# Substitutions in a minibinder against YwpF

The target was the protein YwpF, and the sequence used may represent a single domain of it.

Target sequence: MTLNLLNNSKIINIKLMGCGNMKTFKAVRFQIVNEHGRIIEYELEDGVIINKEESGTGWLLEIVISNEHYETFKEYQDNEQLLDIRVVITRPANDPALFESTVKSIKNFKTTMSIVFECHIYTLRQQYAESLLEQLIDDGLSGEELKKSFNRMMQSKPKLKDEKLEE

The site was a mostly helical surface with a nonpolar patch bordered by charged side chains. The binder was a helical miniprotein of 82 residues.

Starting binder: MTDEELADLLDVIAYIARKGYLSESRARFFMNLARRLPRFREFLREFARENGLPGDLDDFENFRRAMRALLEEIHRRREEQQ

A model of the two together, with the target as the first chain:
Amino acid sequence: MTLNLLNNSKIINIKLMGCGNMKTFKAVRFQIVNEHGRIIEYELEDGVIINKEESGTGWLLEIVISNEHYETFKEYQDNEQLLDIRVVITRPANDPALFESTVKSIKNFKTTMSIVFECHIYTLRQQYAESLLEQLIDDGLSGEELKKSFNRMMQSKPKLKDEKLEE
Amino acid sequence: MTDEELADLLDVIAYIARKGYLSESRARFFMNLARRLPRFREFLREFARENGLPGDLDDFENFRRAMRALLEEIHRRREEQQ
């Protein structure tokens, strides 16, 4: 009872001081895209992502996962490795948002760990443009034909082929 | 690939990577692209050498640095031409 009132009071105060621009969302799935383009998913026990617009640092992600992966993320932290992550926000059925991120901190507990990432989001337009260019090259286009087809399809944005099922 | 075809590819690349953070995923995209397009890979290798960067583009970090530098140069030139 008292704890809920204190939490609500702290949240209200933070919003008033932060101009109401900071937005907090539930992170429900978390994936890393490795150097070969494969997606590795880590099961979340908890996750939150925060848009830090007033700070200018982009997004902040905190996850809680099994600490069996501690050495993997510790290595990422120690090397200051830039990670391509995919985060499903709010609802499990939502498409993942893609971020460029680095590990900022790790707190290791008995069976779990908390990891904080500093993140910058890709635009959906850029994601589509990359997929389109790859498809046009796969179709054998080059030169002026490639450029014209790219420009035309970026305007109409037709659905791209699904090549990911078998390859 | 001819020089004209390469120039057209570079125009498309500039459209894709405008404000560039060059994330690992995006760098991997361009690295895979370069593997498929030998003329583009050779151009990037020469660009890296001319700019004092390592030319062994089979190394991912070397590739990423070269690609980031190329994107910065492309955007600088496009801004000057406006």

At the start, binder Leu9, Val12, Tyr15 and Ile16 on helix 1 covered the patch formed by target Ala129, Leu133, Phe150 and Met154. Binder Asp8 and Asp11 paired with target Lys147, while helix 2 faced target Glu130, Glu134 and Asp138. All structures and outcomes here were computed predictions, not laboratory measurements.

## 1. Glu24Arg

Binder Glu24, on helix 2, had no stable contact with the target. Reversing its charge left predicted affinity about the same, and the starting design remained the running best. The binder shifted and Arg24 rested against target Leu82, to no evident benefit.

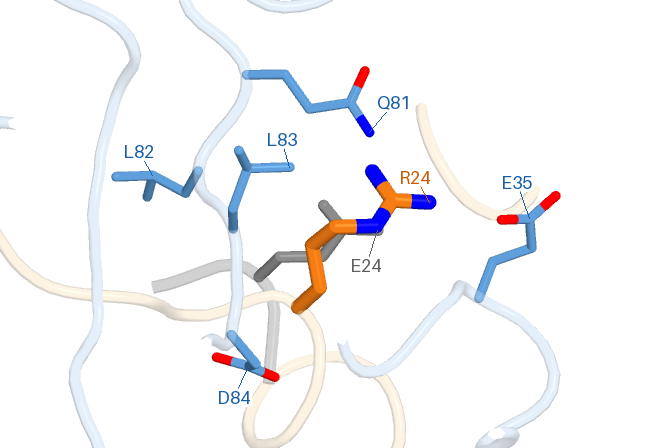
Glu24Arg, with the old side chain in gray, the new one in orange and target residues, including Glu35, Leu82 and Asp84, in blue. These views use one predicted model apiece and draw its polar contacts as dashes; some don't hold up in repeat predictions, and the text doesn't count them.

## 2. Arg64Ile

Isoleucine replaced binder Arg64, which lay outside the interface on helix 4. Predicted affinity hardly moved, and the substitution was dropped. Although the pose changed, Ile64 found no target partner either.

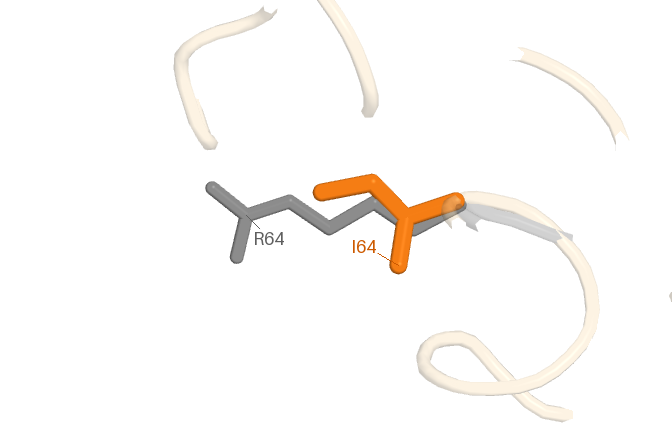
Arg64Ile, with the earlier binder superimposed on the new pose and no target residue close enough to draw.

## 3. Tyr15Glu, Ile16Arg and Arg64Asn

On binder helix 1, Tyr15 had touched target Phe150 and Met154, and Ile16 had touched target Ala129, Leu133 and Phe150. Binder Arg64 had no partner. Predicted affinity fell sharply, and the mutant was discarded. It could not be placed reliably on the target. The cost of burying charge in the nonpolar patch was a plausible cause, but no single substitution was isolated.

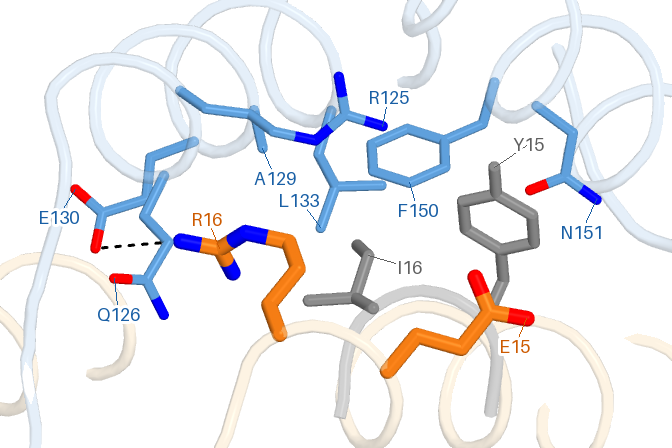
Ile16Arg and Tyr15Glu, with target residues including Ala129, Leu133 and Phe150.

## 4. Tyr21Gly

This mutant removed the side chain of binder Tyr21, a loop residue with no lasting target contact. Predicted affinity was essentially unchanged, so tyrosine stayed. Gly21 also lacked a partner. In the shifted pose, binder Lys19 reached target Tyr122 and formed a salt bridge with target Asp84, while binder Phe29 left target Leu133.

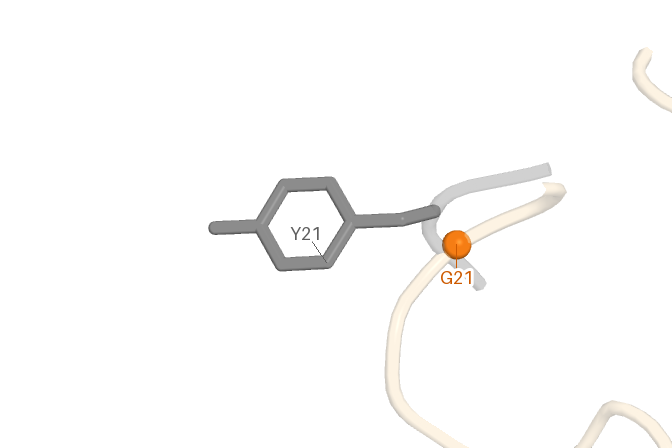
Tyr21Gly, with the earlier binder overlaid on the new pose and no target residue in drawing range.

## 5. Tyr21Ile, Arg26Thr and Arg36Ser

On binder helix 2, Arg26 had hydrogen-bonded to target Gln126 and paired with Glu130, and Arg36 had paired with target Asp138. Binder Tyr21 had no partner. Predicted affinity stayed level, and the running best stood.

Thr26 hydrogen-bonded to target Gln126 and Glu130, while Ile21 and Ser36 made no stable contact. As the binder moved, its Leu33 took over from Phe29 against target Leu133. Gains and losses may have balanced.

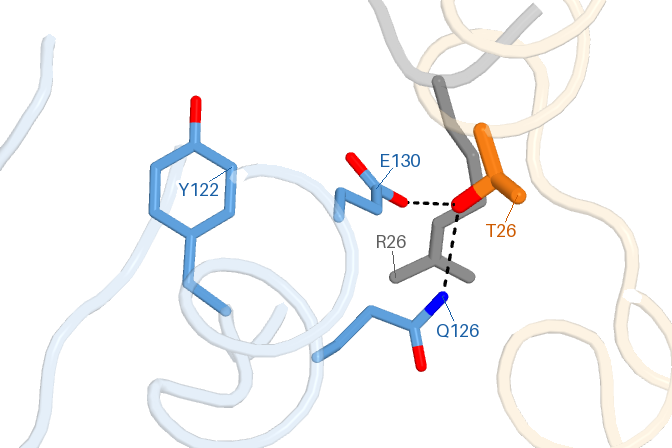
Arg26Thr beside target Tyr122, Gln126 and Glu130.

## 6. Lys19Met, Arg26Thr and Phe40Leu

Binder Lys19 on helix 1 and Phe40 on helix 3 had no persistent target contacts, whereas Arg26 engaged target Gln126 and Glu130. Predicted affinity rose, and this mutant became the running best.

In a shifted pose, Met19 lay against target Val33, Asp84, Leu98 and Tyr122 and made a backbone hydrogen bond to Arg86. Thr26 again bonded to target Gln126 and Glu130, Leu40 stayed off the interface, and binder Arg36 added a salt bridge to target Glu134. Methionine is easier to bury than lysine, which may have helped, but the gain could be assigned only to the set.

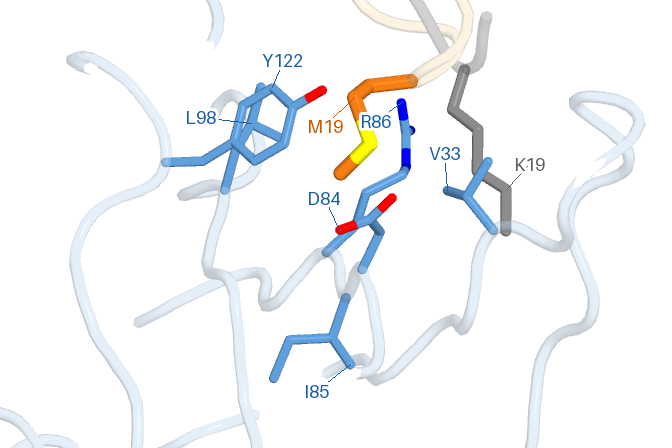
Lys19Met near target Val33, Asp84, Arg86, Leu98 and Tyr122, with the earlier binder overlaid on the new pose.

## 7. Leu33Glu

In the running best, binder Leu33 on helix 2 sat against target Ile137. Glutamate there was predicted to destabilize the complex severely and was not kept. No reliable pose emerged. A carboxylate probably suited neither the nonpolar target Ile137 nor its acidic neighbors, Glu134 and Asp138.

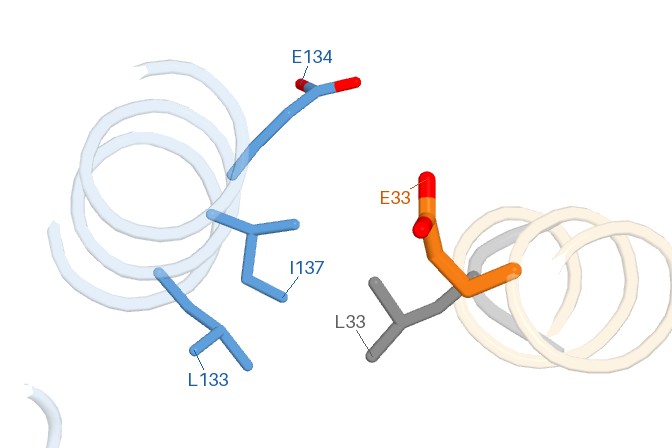
Leu33Glu, with the mutant superimposed on the earlier pose beside target Leu133, Glu134 and Ile137.

## 8. Tyr21Gly

Binder Tyr21 now lay against target Asp95, Pro96 and Leu98. On this background, glycine increased predicted affinity and was carried into the running best.

The binder moved, and Gly21 made a backbone hydrogen bond to target Gln126. Binder Met19 exchanged target Val33 for Arg125 and Gln126, and binder Phe29 gained target Glu134. Binder Arg18 lost its salt bridge to target Asp84 but also escaped the like charge of target Arg125. Since the same substitution had been neutral in mutant 4, its benefit apparently depended on the changes from mutant 6.

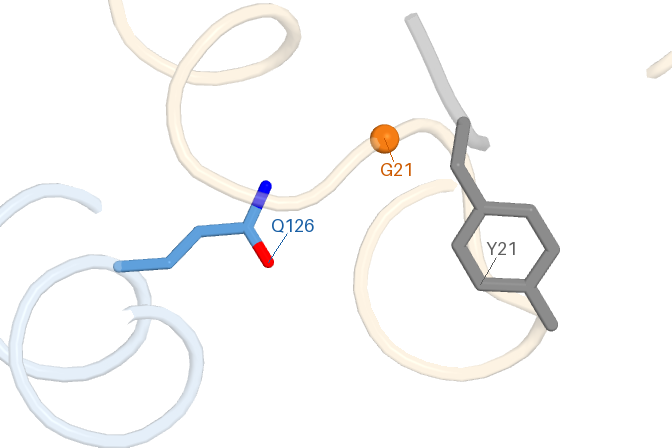
Tyr21Gly beside target Gln126, with the earlier binder overlaid on the new pose.

## 9. Asp11Ser, Ile16Trp and Arg78Leu

Binder Asp11 had formed a salt bridge with target Lys147. Binder Ile16 had nestled among target Ala129, Glu130, Leu133 and Phe150, with a backbone hydrogen bond to Gln126, while Arg78 on binder helix 4 had no partner. Predicted affinity decreased, and the mutant was set aside.

Ser11 only grazed target Lys147, Trp16 occupied the isoleucine's patch, and Leu78 made no contact. The pose shifted: binder Tyr15 gained target Ala129 and Met154, but binder Leu9, Met19 and Gly21 lost target Leu133, Arg125 and Gln126, respectively. The missing salt bridge, the bulky indole or both may have been responsible.

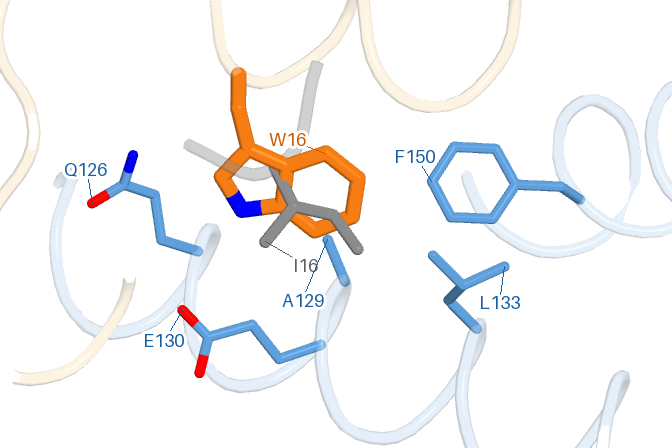
Ile16Trp among target Gln126, Ala129, Glu130, Leu133 and Phe150.

## 10. Asp8Asn

Binder Asp8 on helix 1 had touched target Gly143, hydrogen-bonded to the Glu144 backbone and paired with Lys147. Asparagine gave similar predicted affinity and was not adopted. It still touched target Gly143 and now hydrogen-bonded to Lys147, suggesting that a neutral polar group could serve here.

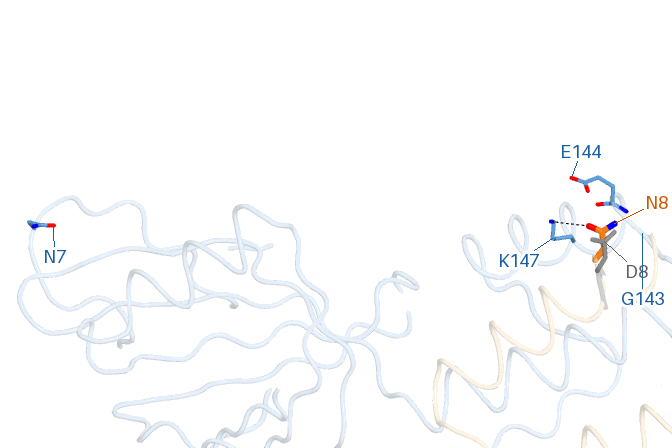
Asp8Asn with target Asn7, Gly143, Glu144 and Lys147.

## 11. Tyr15Asp

Binder Tyr15 had leaned on target Phe150 and hydrogen-bonded to Arg125. With aspartate, predicted affinity rose, giving a new running best. Asp15 merely brushed target Asn151, so direct contacts did not explain the gain. A small acidic side chain may have suited the nearby target Lys10 and Arg125.

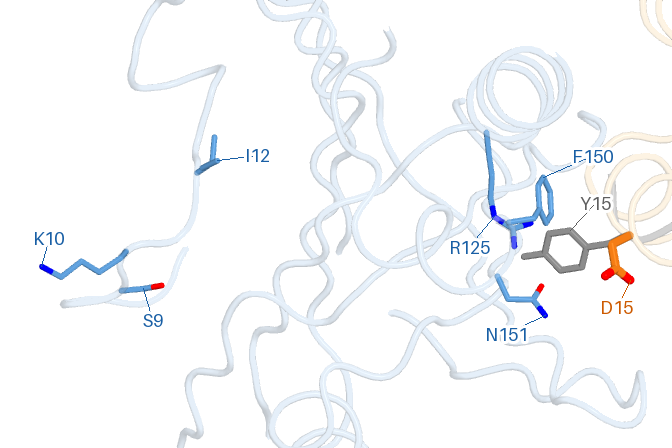
Tyr15Asp with target residues including Lys10, Arg125, Phe150 and Asn151.

## 12. Glu24Arg

Binder Glu24 still had no target partner when arginine replaced it again. Predicted affinity held steady, and glutamate was retained. The pose shifted, but this time Arg24 made no lasting contact.

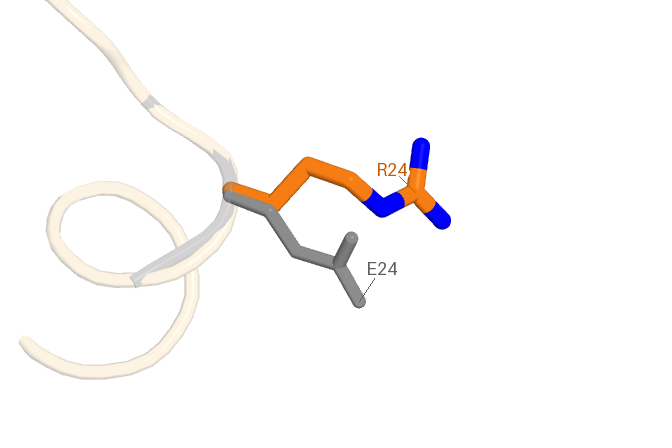
Glu24Arg, with the earlier binder superimposed on the new pose and no target residue near enough to show.

## 13. Glu79Ala

Binder Glu79 lay on helix 4, clear of the target. Shortening it to alanine had little effect on predicted affinity, and the running best stood. Ala79 was equally uninvolved, which probably explained the result.

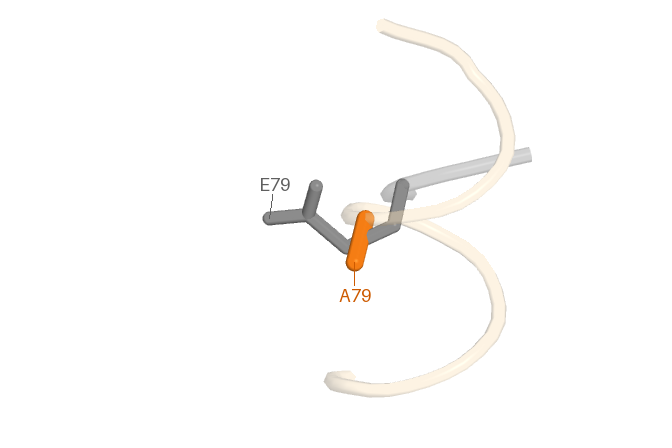
Glu79Ala, with no target residue in drawing range.

## 14. Ser23Asn

In the running best, the binder loop residue Ser23 had no stable target contact. Asparagine left predicted affinity about where it was and was not kept. It did hydrogen-bond to target Gln126, but that bond may only have replaced one to water.

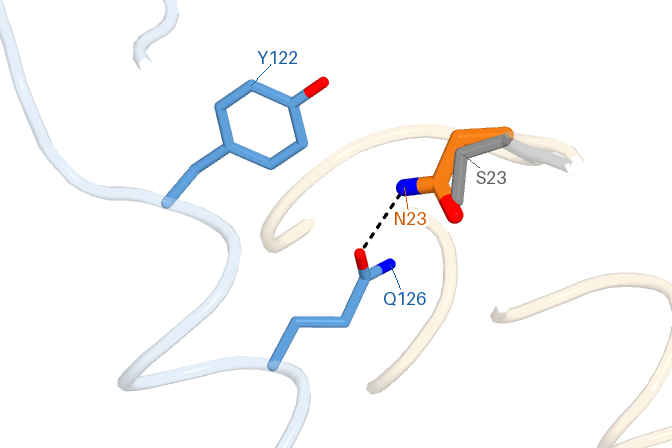
Ser23Asn near target Tyr122 and Gln126, with the earlier binder overlaid on the new pose.

## 15. Leu57Val

Valine replaced binder Leu57, a loop residue away from the interface. Predicted affinity was much the same, so leucine stayed. Val57 did not reach the target either.

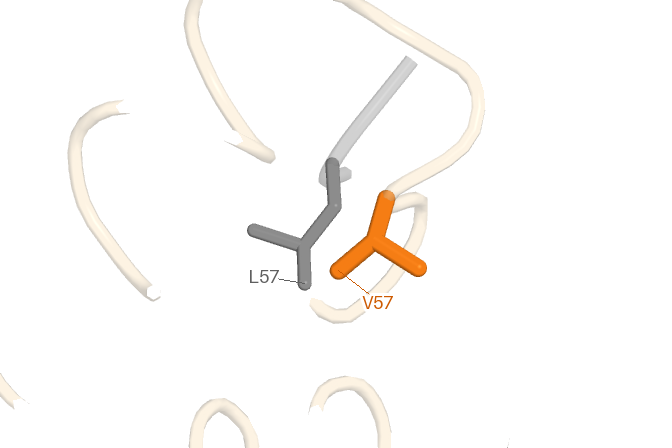
Leu57Val, with no target residue close enough to draw.

## 16. Arg36Lys

Binder Arg36 had formed salt bridges with target Glu134 and Asp138. Lysine made no appreciable difference to predicted affinity and was not adopted. It preserved those bridges, suggesting that either cation fitted.

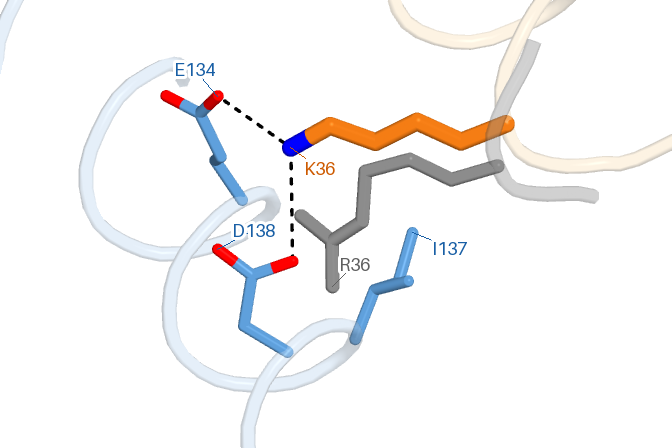
Arg36Lys with target Glu134, Ile137 and Asp138.

## The best design

The best design overall was mutant 11, carrying Tyr15Asp, Lys19Met, Tyr21Gly, Arg26Thr and Phe40Leu. Its predicted affinity was far above that of the start, and its interface was modelled with confidence.

Final binder: MTDEELADLLDVIADIARMGGLSESTARFFMNLARRLPRLREFLREFARENGLPGDLDDFENFRRAMRALLEEIHRRREEQQ

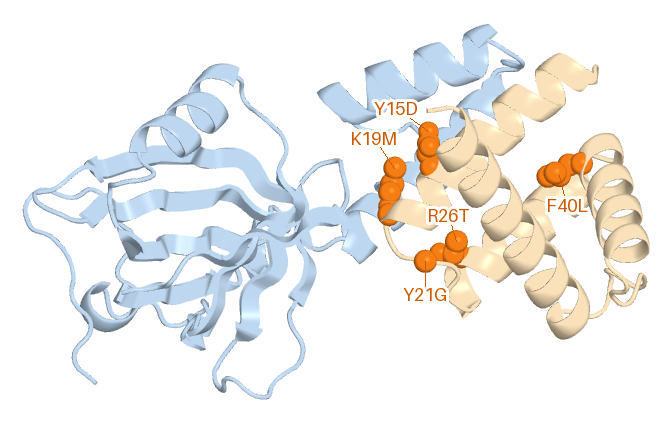
The whole final complex, with the target in pale blue, the binder in pale orange and side chains that differ from the start as orange spheres.

## What YwpF wants from a binder

The predictions favored a nonpolar center. Binder Leu9, Val12, Ile16 and Phe29 surrounded target Leu133, with Val12 and Ile16 also covering target Phe150, and binder Leu33 met target Ile137. Around target Gln126, they favored a combination of flexible, nonpolar Met19, loop Gly21 and small, polar Thr26 on the binder. At binder position 15, aspartate outperformed tyrosine despite making little contact.

Complementary charges lined the rim, with binder Asp8 and Asp11 facing target Lys147, and binder Arg36 facing target Glu134 and Asp138. This rim allowed some variation: binder position 8 accepted asparagine, and position 36 accepted lysine or, alongside other substitutions, serine. Single substitutions at binder positions 23, 24, 57, 64 and 79 mattered little.

The clearest thing to avoid, by these predictions, was an acid at binder position 33. Charge or extra bulk at position 16 and loss of the acid at position 11 were also suspect, though each was tested only in combination.